Sequence changes in a nanobody against a DUF6504 domain-containing protein

The target is a DUF6504 domain-containing protein from Actinomycetota, and the binder is a nanobody; residues are numbered sequentially along each chain as shown.

Target sequence: MVTLIEEPVDVSAVFRGGRLRPTAFLWRGRRYDIRRVLGTYRLLKGRYLELHYSVMSDNPEVYELRFSTEGMSWSLVRVHSEG

Starting nanobody: EVQLVESGGGLVQAGGSLRLSCAASGRTFSRYNMGWFRQAPGKERTFVARILAVRSITYYADSVKGRFTISRDNAKNTVYLQMNSLKPEDTAIYYCAAFDPENLDDEPKYWGQGTQVTVSS

Predicted starting complex, target first:
Amino acid sequence: MVTLIEEPVDVSAVFRGGRLRPTAFLWRGRRYDIRRVLGTYRLLKGRYLELHYSVMSDNPEVYELRFSTEGMSWSLVRVHSEG
Amino acid sequence: EVQLVESGGGLVQAGGSLRLSCAASGRTFSRYNMGWFRQAPGKERTFVARILAVRSITYYADSVKGRFTISRDNAKNTVYLQMNSLKPEDTAIYYCAAFDPENLDDEPKYWGQGTQVTVSS
């Protein structure tokens, strides 16, 4: 099941080996520590780059985070549920 | 170490459908994220679709969303691209690609040889 969210979120991130890596996000008053990054991809939206991260926290959900270079901002794009 | 072989390309009328297959050799197919890219004549190779190893989560380029469906069958070591409502703009060589799950680069580690898709008006 895929749920479209499209909400801004606060993200903790580090640079590791020259790459931006999210480590946690705050969404609707809850903290989600990122335990695993399942995949990354980049999209060009007009002239701006978007960095996408599919991540898991402490539950079976997969969260897609997006960093937009247009606004230098993070969003939660969608959530993928097992059921 | 992983070989990818595409098939299923051909000539089709606009509005038609094709299903591409990508057979992977190697015992570790199930752990790779997989994707499809395409290259039109005189153009750069561009992203079409990607499917993750975990939970088979899919991503699509805006130009194909709603028309193309990527899927995988780990038992057959095969990735598919179902292409519906084809347009002449979809004419390209389509490439299967595999991404190393332990590398966060978005660059594929392995490429297939490509299969030609031609959509006539």

The structures here are computed, and the verdicts on binding are derived from those predicted structures, not from any measurement.

The first variant combines V54F in CDR2 with D106L in CDR3. It is predicted to bind better than the starting nanobody and becomes the parent. Val54 packs only on the target's Leu38, whereas Phe54 also reaches Met56 and Val62. Asp106 has a salt bridge with the target's Arg42; Leu106 gives that up and packs on Thr40, Tyr41, Arg42 and Leu51. The larger nonpolar surface at both positions probably helps, but the two changes are not separated.

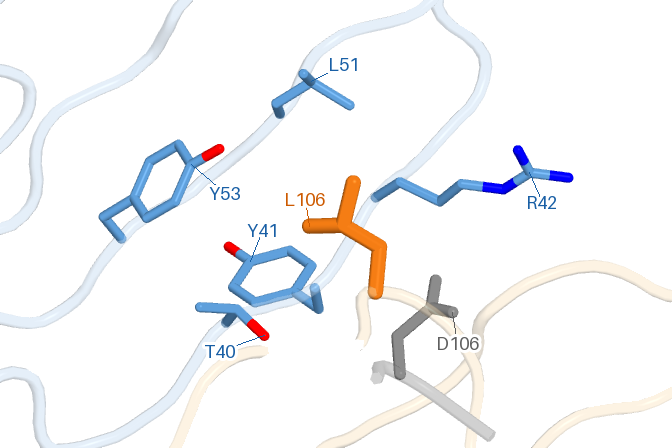
Close-up of D106L, with the old side chain in gray, the new one in orange and the target's Thr40, Tyr41, Arg42, Leu51 and Tyr53 in blue. Here and below, any dashes link polar atoms that lie close in one sampled model; some don't hold up in repeat predictions, and the text doesn't count them.

Next come F54L in CDR2 and F99R in CDR3, a pair predicted to bind worse, so the parent stays. Leu54 keeps its contact with the target's Leu38 but loses Met56 and Val62. Phe99 makes only slight contact with Thr40 and Tyr41, and Arg99 gains a hydrogen bond to Thr40. Leu106 also loses its packing on Tyr41. The new hydrogen bond apparently does not make up for the lost nonpolar contact, though either change could be responsible.

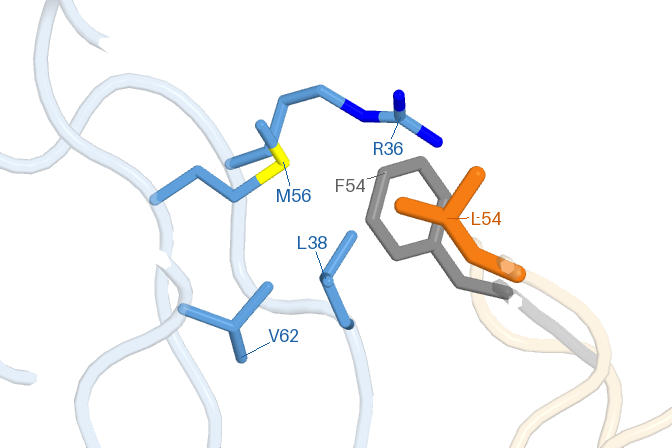
Close-up of F54L, with the target's Arg36, Leu38, Met56 and Val62.

R55H, a single change in CDR2, is predicted to be strongly deleterious, and the parent is kept. Arg55 sits over two target loops, where its side chain hydrogen-bonds to the backbone of Pro60 and forms a salt bridge with Glu82. The model does not place His55 reliably, so its contacts cannot be read. Histidine is shorter and less reliably charged than arginine, which likely makes it a poorer partner for Glu82.

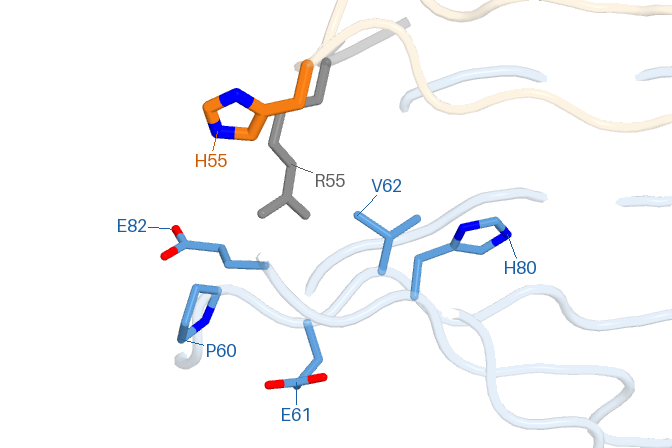
Close-up of R55H, with the target's Pro60, Glu61, Val62, His80 and Glu82.

D105Y and L106F, neighbors in CDR3, are together predicted to bind better than the parent, and the pair is carried forward. Asp105 has a salt bridge with the target's Arg19. Tyr105 replaces it with packing on the same arginine, while the backbone of residue 105 keeps its hydrogen bond to Thr40. Phe106 holds all of the contacts of Leu106 and adds Tyr53. The extra aromatic surface may outweigh the lost charge pair, but the contacts cannot say which change matters more.

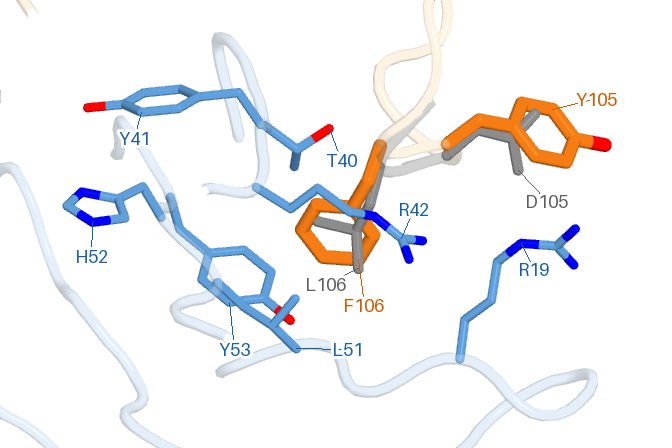
Close-up of D105Y and L106F, with the target's Arg19, Thr40, Tyr41, Arg42, Leu51, His52 and Tyr53.

A triple variant, L52Y in CDR2 with F99Q and L104Y in CDR3, is predicted to bind worse and is set aside. On paper it gains contacts. Tyr52 packs on the target's Leu38, Gly39 and Ser54 and hydrogen-bonds to Ser54, where Leu52 made only slight contact; Gln99 hydrogen-bonds to Thr40; Tyr104 packs on Arg19, Arg21, Val37 and Tyr53. Against that, Leu104's backbone hydrogen bond to Arg19 goes, as does Tyr59's packing on Tyr41. These contacts do not settle why the prediction falls, nor which change causes it.

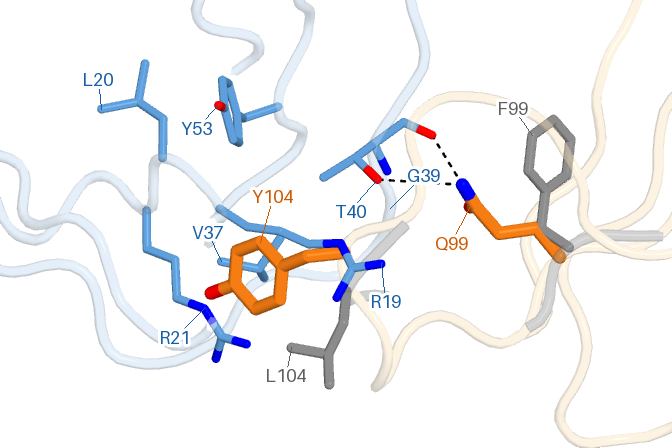
Close-up of F99Q and L104Y, with the target's Arg19, Leu20, Arg21, Val37, Gly39, Thr40 and Tyr53.

F54V in CDR2 and N103D in CDR3 are together predicted to be strongly deleterious, leaving the parent unchanged. Val54 falls back to Leu38 alone, without Met56 or Val62. The side chain of Asn103 hydrogen-bonds to the target backbone at Val37 and Leu38 and packs on Gly39; Asp103 has little more than a slight contact with Thr40. Tyr105 also loses its backbone hydrogen bond to Thr40. Lost nonpolar surface at 54 and lost hydrogen bonds at 103 are both plausible causes, and this pair cannot tell them apart.

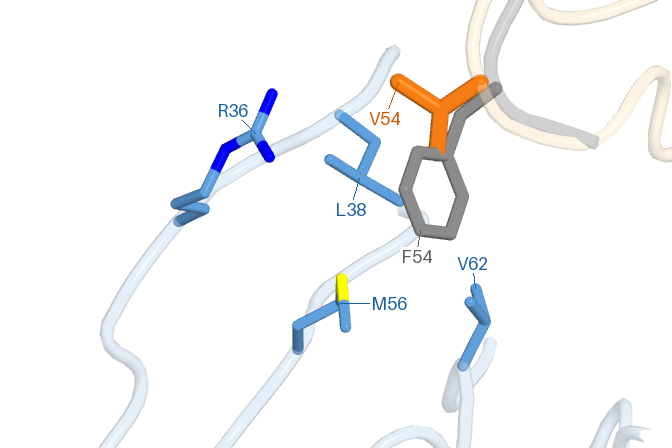
Close-up of F54V, with the target's Arg36, Leu38, Met56 and Val62.

R50K and L52P, both in CDR2, make a variant predicted to bind far worse, and it is not adopted. In the parent, Arg50 hydrogen-bonds through its side chain to the backbone of Thr40 and packs on Thr40 and Tyr41, while Leu52 makes slight contact with Leu38, Gly39 and Ser54. Neither new residue is placed with confidence. Proline restricts the backbone, which may disturb this part of CDR2, but the effect of the lysine remains unknown.

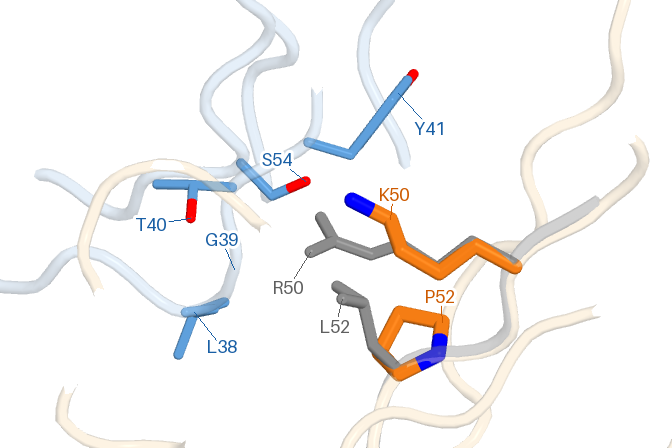
Close-up of R50K and L52P, with the variant laid onto the parent's pose and the target's Leu38, Gly39, Thr40, Tyr41 and Ser54 drawn.

L52F, tested alone, is predicted to be strongly deleterious, so the parent remains in place. That is surprising from the contacts: Phe52 packs on the target's Leu38, Gly39, Tyr41 and Ser54, more than Leu52 manages, and the backbone of Asn103 gains a hydrogen bond to Thr40. The contacts do not explain the result. One possibility is that a bulky aromatic ring costs more in fit here than its added surface returns.

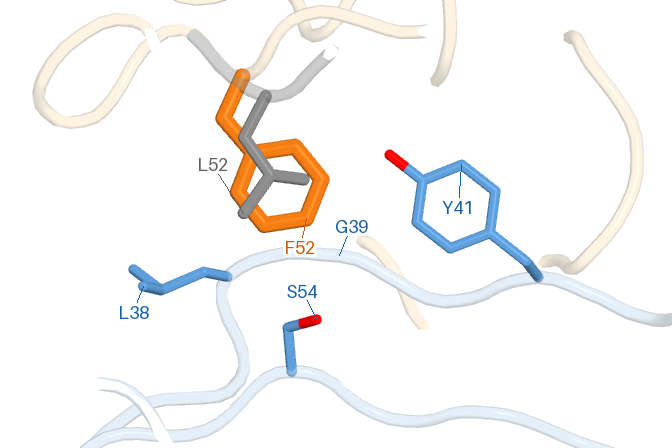
Close-up of L52F, with the target's Leu38, Gly39, Tyr41 and Ser54.

L52Q and Y59F in CDR2, with F99Y in CDR3, are predicted to be beneficial together, and this triple variant becomes the parent. Gln52 hydrogen-bonds to the target's Tyr41 and Ser54. Phe59 exchanges Tyr59's packing on Tyr41 for contacts with Leu43 and Glu64, keeping His52 and Arg78. Tyr99 packs on Tyr41, which Phe99 only grazed, and Asn33 in CDR1 now hydrogen-bonds to Tyr41 as well. A polar residue at 52 seems to suit the hydroxyl groups of Tyr41 and Ser54, although the three changes share the credit.

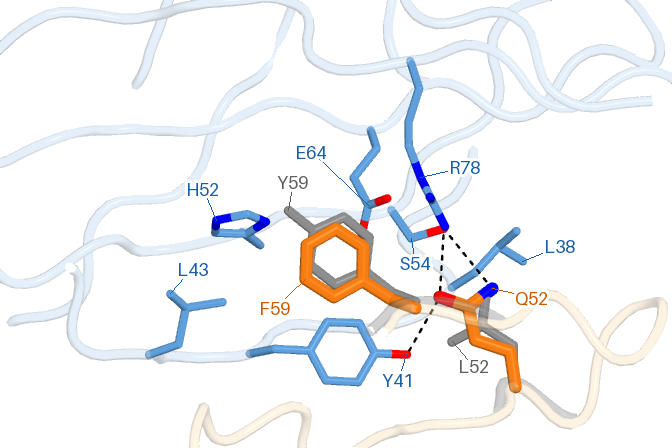
Close-up of L52Q and Y59F, with the target's Leu38, Tyr41, Leu43, His52, Ser54, Glu64 and Arg78.

R50A is predicted to bind better, even though it removes a charge pair, and it is carried forward. In this parent Arg50 packs on the target's Tyr41 and has a salt bridge with Glu64. Ala50 keeps only the packing. Around it, Phe47 in the framework and Phe59 both gain contact with Tyr41, although Phe59 gives up His52 and Arg78. The smaller side chain probably leaves room for those two aromatics to settle against Tyr41.

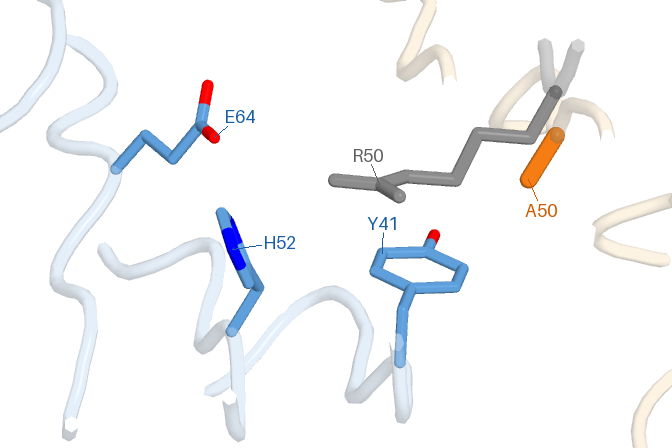
Close-up of R50A, with the target's Tyr41, His52 and Glu64.

N103G in CDR3 is predicted to be neutral, and the parent is retained. By this stage Asn103 no longer holds the target backbone as it did earlier; it makes only a slight contact with Arg19, and Gly103 makes no steady contact at all. The framework's Asp62 loses its salt bridge with the target's Lys45, with no clear effect on the verdict. A side chain doing so little is, unsurprisingly, easy to remove.

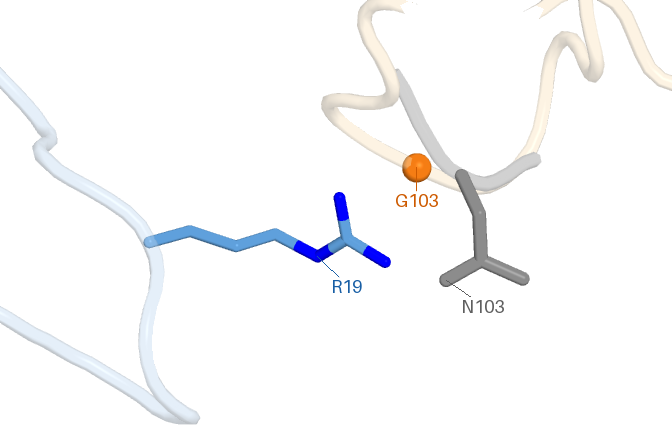
Close-up of N103G, with the target's Arg19.

F106D, again in CDR3, is predicted to bind better and gives the new parent. Phe106 packs on Thr40, Tyr41, Arg42, Leu51 and Tyr53, and all of that is exchanged for a salt bridge between Asp106 and the target's Arg19. Nearby, Tyr105 adds packing on Arg21 and Val37, and Leu104 gains a hydrogen bond between its backbone and that of Thr40. As the only change, it isolates the effect: opposite charge beside Arg19 probably suits this spot better than a large nonpolar ring.

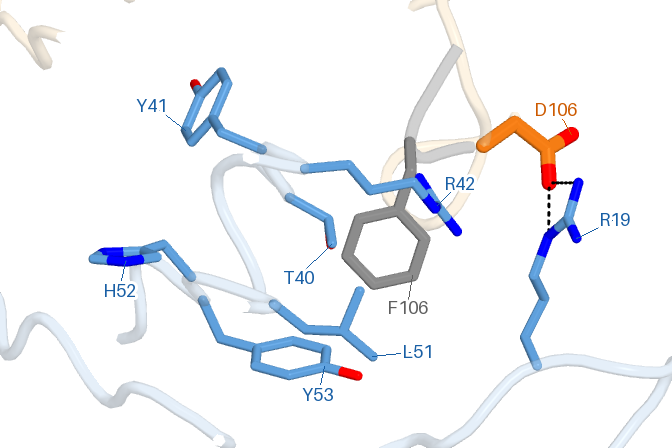
Close-up of F106D, with the target's Arg19, Thr40, Tyr41, Arg42, Leu51, His52 and Tyr53.

R55L in CDR2, together with Y105R and D106G in CDR3, is predicted to bind far worse, and the parent stands. The parent has Arg55 paired with Glu82, Tyr105 packed on Arg19, Arg21, Val37 and Tyr53, and Asp106 paired with Arg19. None of the three replacements is confidently placed. The combination removes two charge pairs and brings a positive charge to an arginine-rich patch, a likely reason for the drop, but no one change can be blamed.

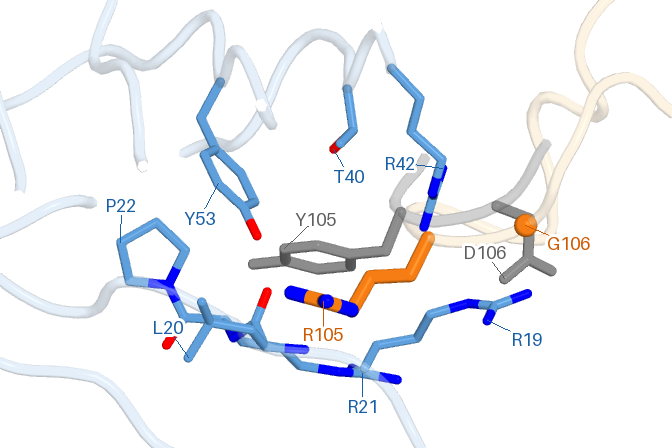
Close-up of Y105R and D106G, with the variant laid onto the parent's pose and the target's Arg19, Leu20, Arg21, Pro22, Thr40, Arg42 and Tyr53 drawn.

Y99R, a lone change in CDR3, is predicted to be strongly deleterious and is not kept. Tyr99 packs on the target's Tyr41; the side chain of Arg99 instead hydrogen-bonds to the backbone of Thr40. Asn33 loses its hydrogen bond to Tyr41, and Leu104 loses both its packing on Val37 and its backbone pairing with Thr40. Losing the aromatic contact with Tyr41 probably matters more than the hydrogen bond gained.

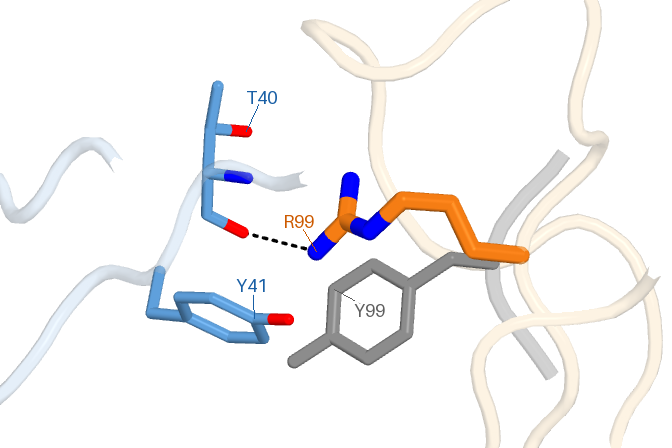
Close-up of Y99R, with the target's Thr40 and Tyr41.

F54N in CDR2, with Y105N and D106E in CDR3, is predicted to bind far worse, so the parent is unchanged. Phe54 and Tyr105 supply broad packing, on Leu38, Met56 and Val62 in one case and on Arg19, Arg21, Val37 and Tyr53 in the other. The model places none of the new residues reliably. Glutamate keeps the negative charge, so the loss of two aromatic side chains is the likelier problem, though the changes are not tested apart.

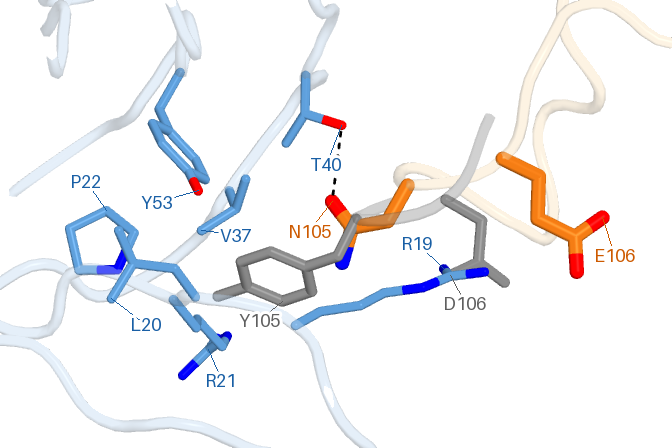
Close-up of Y105N and D106E, with the target's Arg19, Leu20, Arg21, Pro22, Val37, Thr40 and Tyr53.

F54L and R55L in CDR2, with Y105R in CDR3, are predicted to be strongly deleterious as a set, and the parent holds. Leu54 touches only Leu38, and Leu55 has just a slight contact with Val62 in place of Arg55's hold on Pro60 and Glu82. Arg105 still packs on the target's Arg19, but now sets like charge beside it. Each loss is a reasonable contributor, and their shares are unknown.

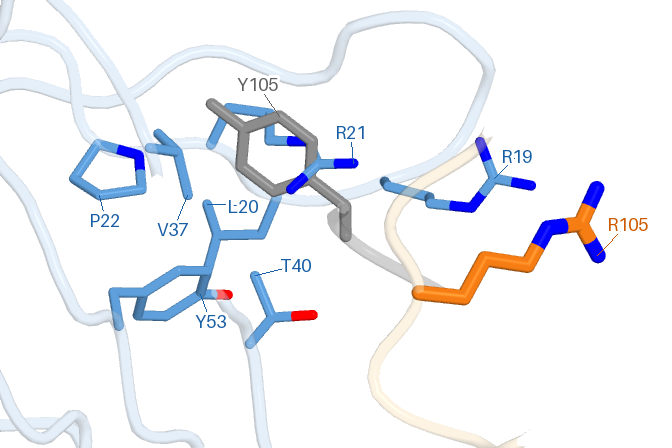
Close-up of Y105R, with the target's Arg19, Leu20, Arg21, Pro22, Val37, Thr40 and Tyr53.

The best design overall is therefore the one reached with F106D. It differs from the starting nanobody by R50A, L52Q, V54F, Y59F, F99Y and D105Y, with position 106 back to its original aspartate, and it is predicted to bind far better than the start.

Best design: EVQLVESGGGLVQAGGSLRLSCAASGRTFSRYNMGWFRQAPGKERTFVAAIQAFRSITFYADSVKGRFTISRDNAKNTVYLQMNSLKPEDTAIYYCAAYDPENLYDEPKYWGQGTQVTVSS

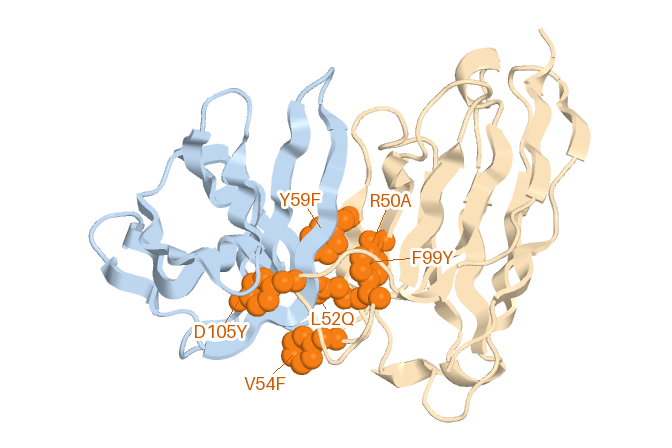
The whole complex of the best design, with the target in pale blue, the binder in pale orange and the side chains that differ from the start as orange spheres.

What this target wants, as far as the predictions go, is a mix of nonpolar packing and well-placed charge. At 54 they favor a large aromatic: Phe54 covers Leu38, Met56 and Val62, and every variant that shrinks it fares worse, though always alongside other changes. At 55 they favor arginine, which holds Pro60 and Glu82; histidine alone is enough to spoil the prediction.

Around the target's Tyr41, they favor a small residue at 50, tyrosine at 99 rather than arginine, and, less certainly, glutamine at 52 and phenylalanine at 59. Phenylalanine at 52 is best avoided, and tyrosine or proline there appear only in variants that do worse.

The arginine-rich patch of Arg19, Arg21 and Arg42 appears to suit tyrosine at 105 and aspartate at 106. Extra positive charge at 105 is a poor bet, though it was never tested alone. Position 103 tolerates glycine in the later design, so it offers some freedom. More contacts do not always mean a better prediction, and all of these preferences still await a measurement.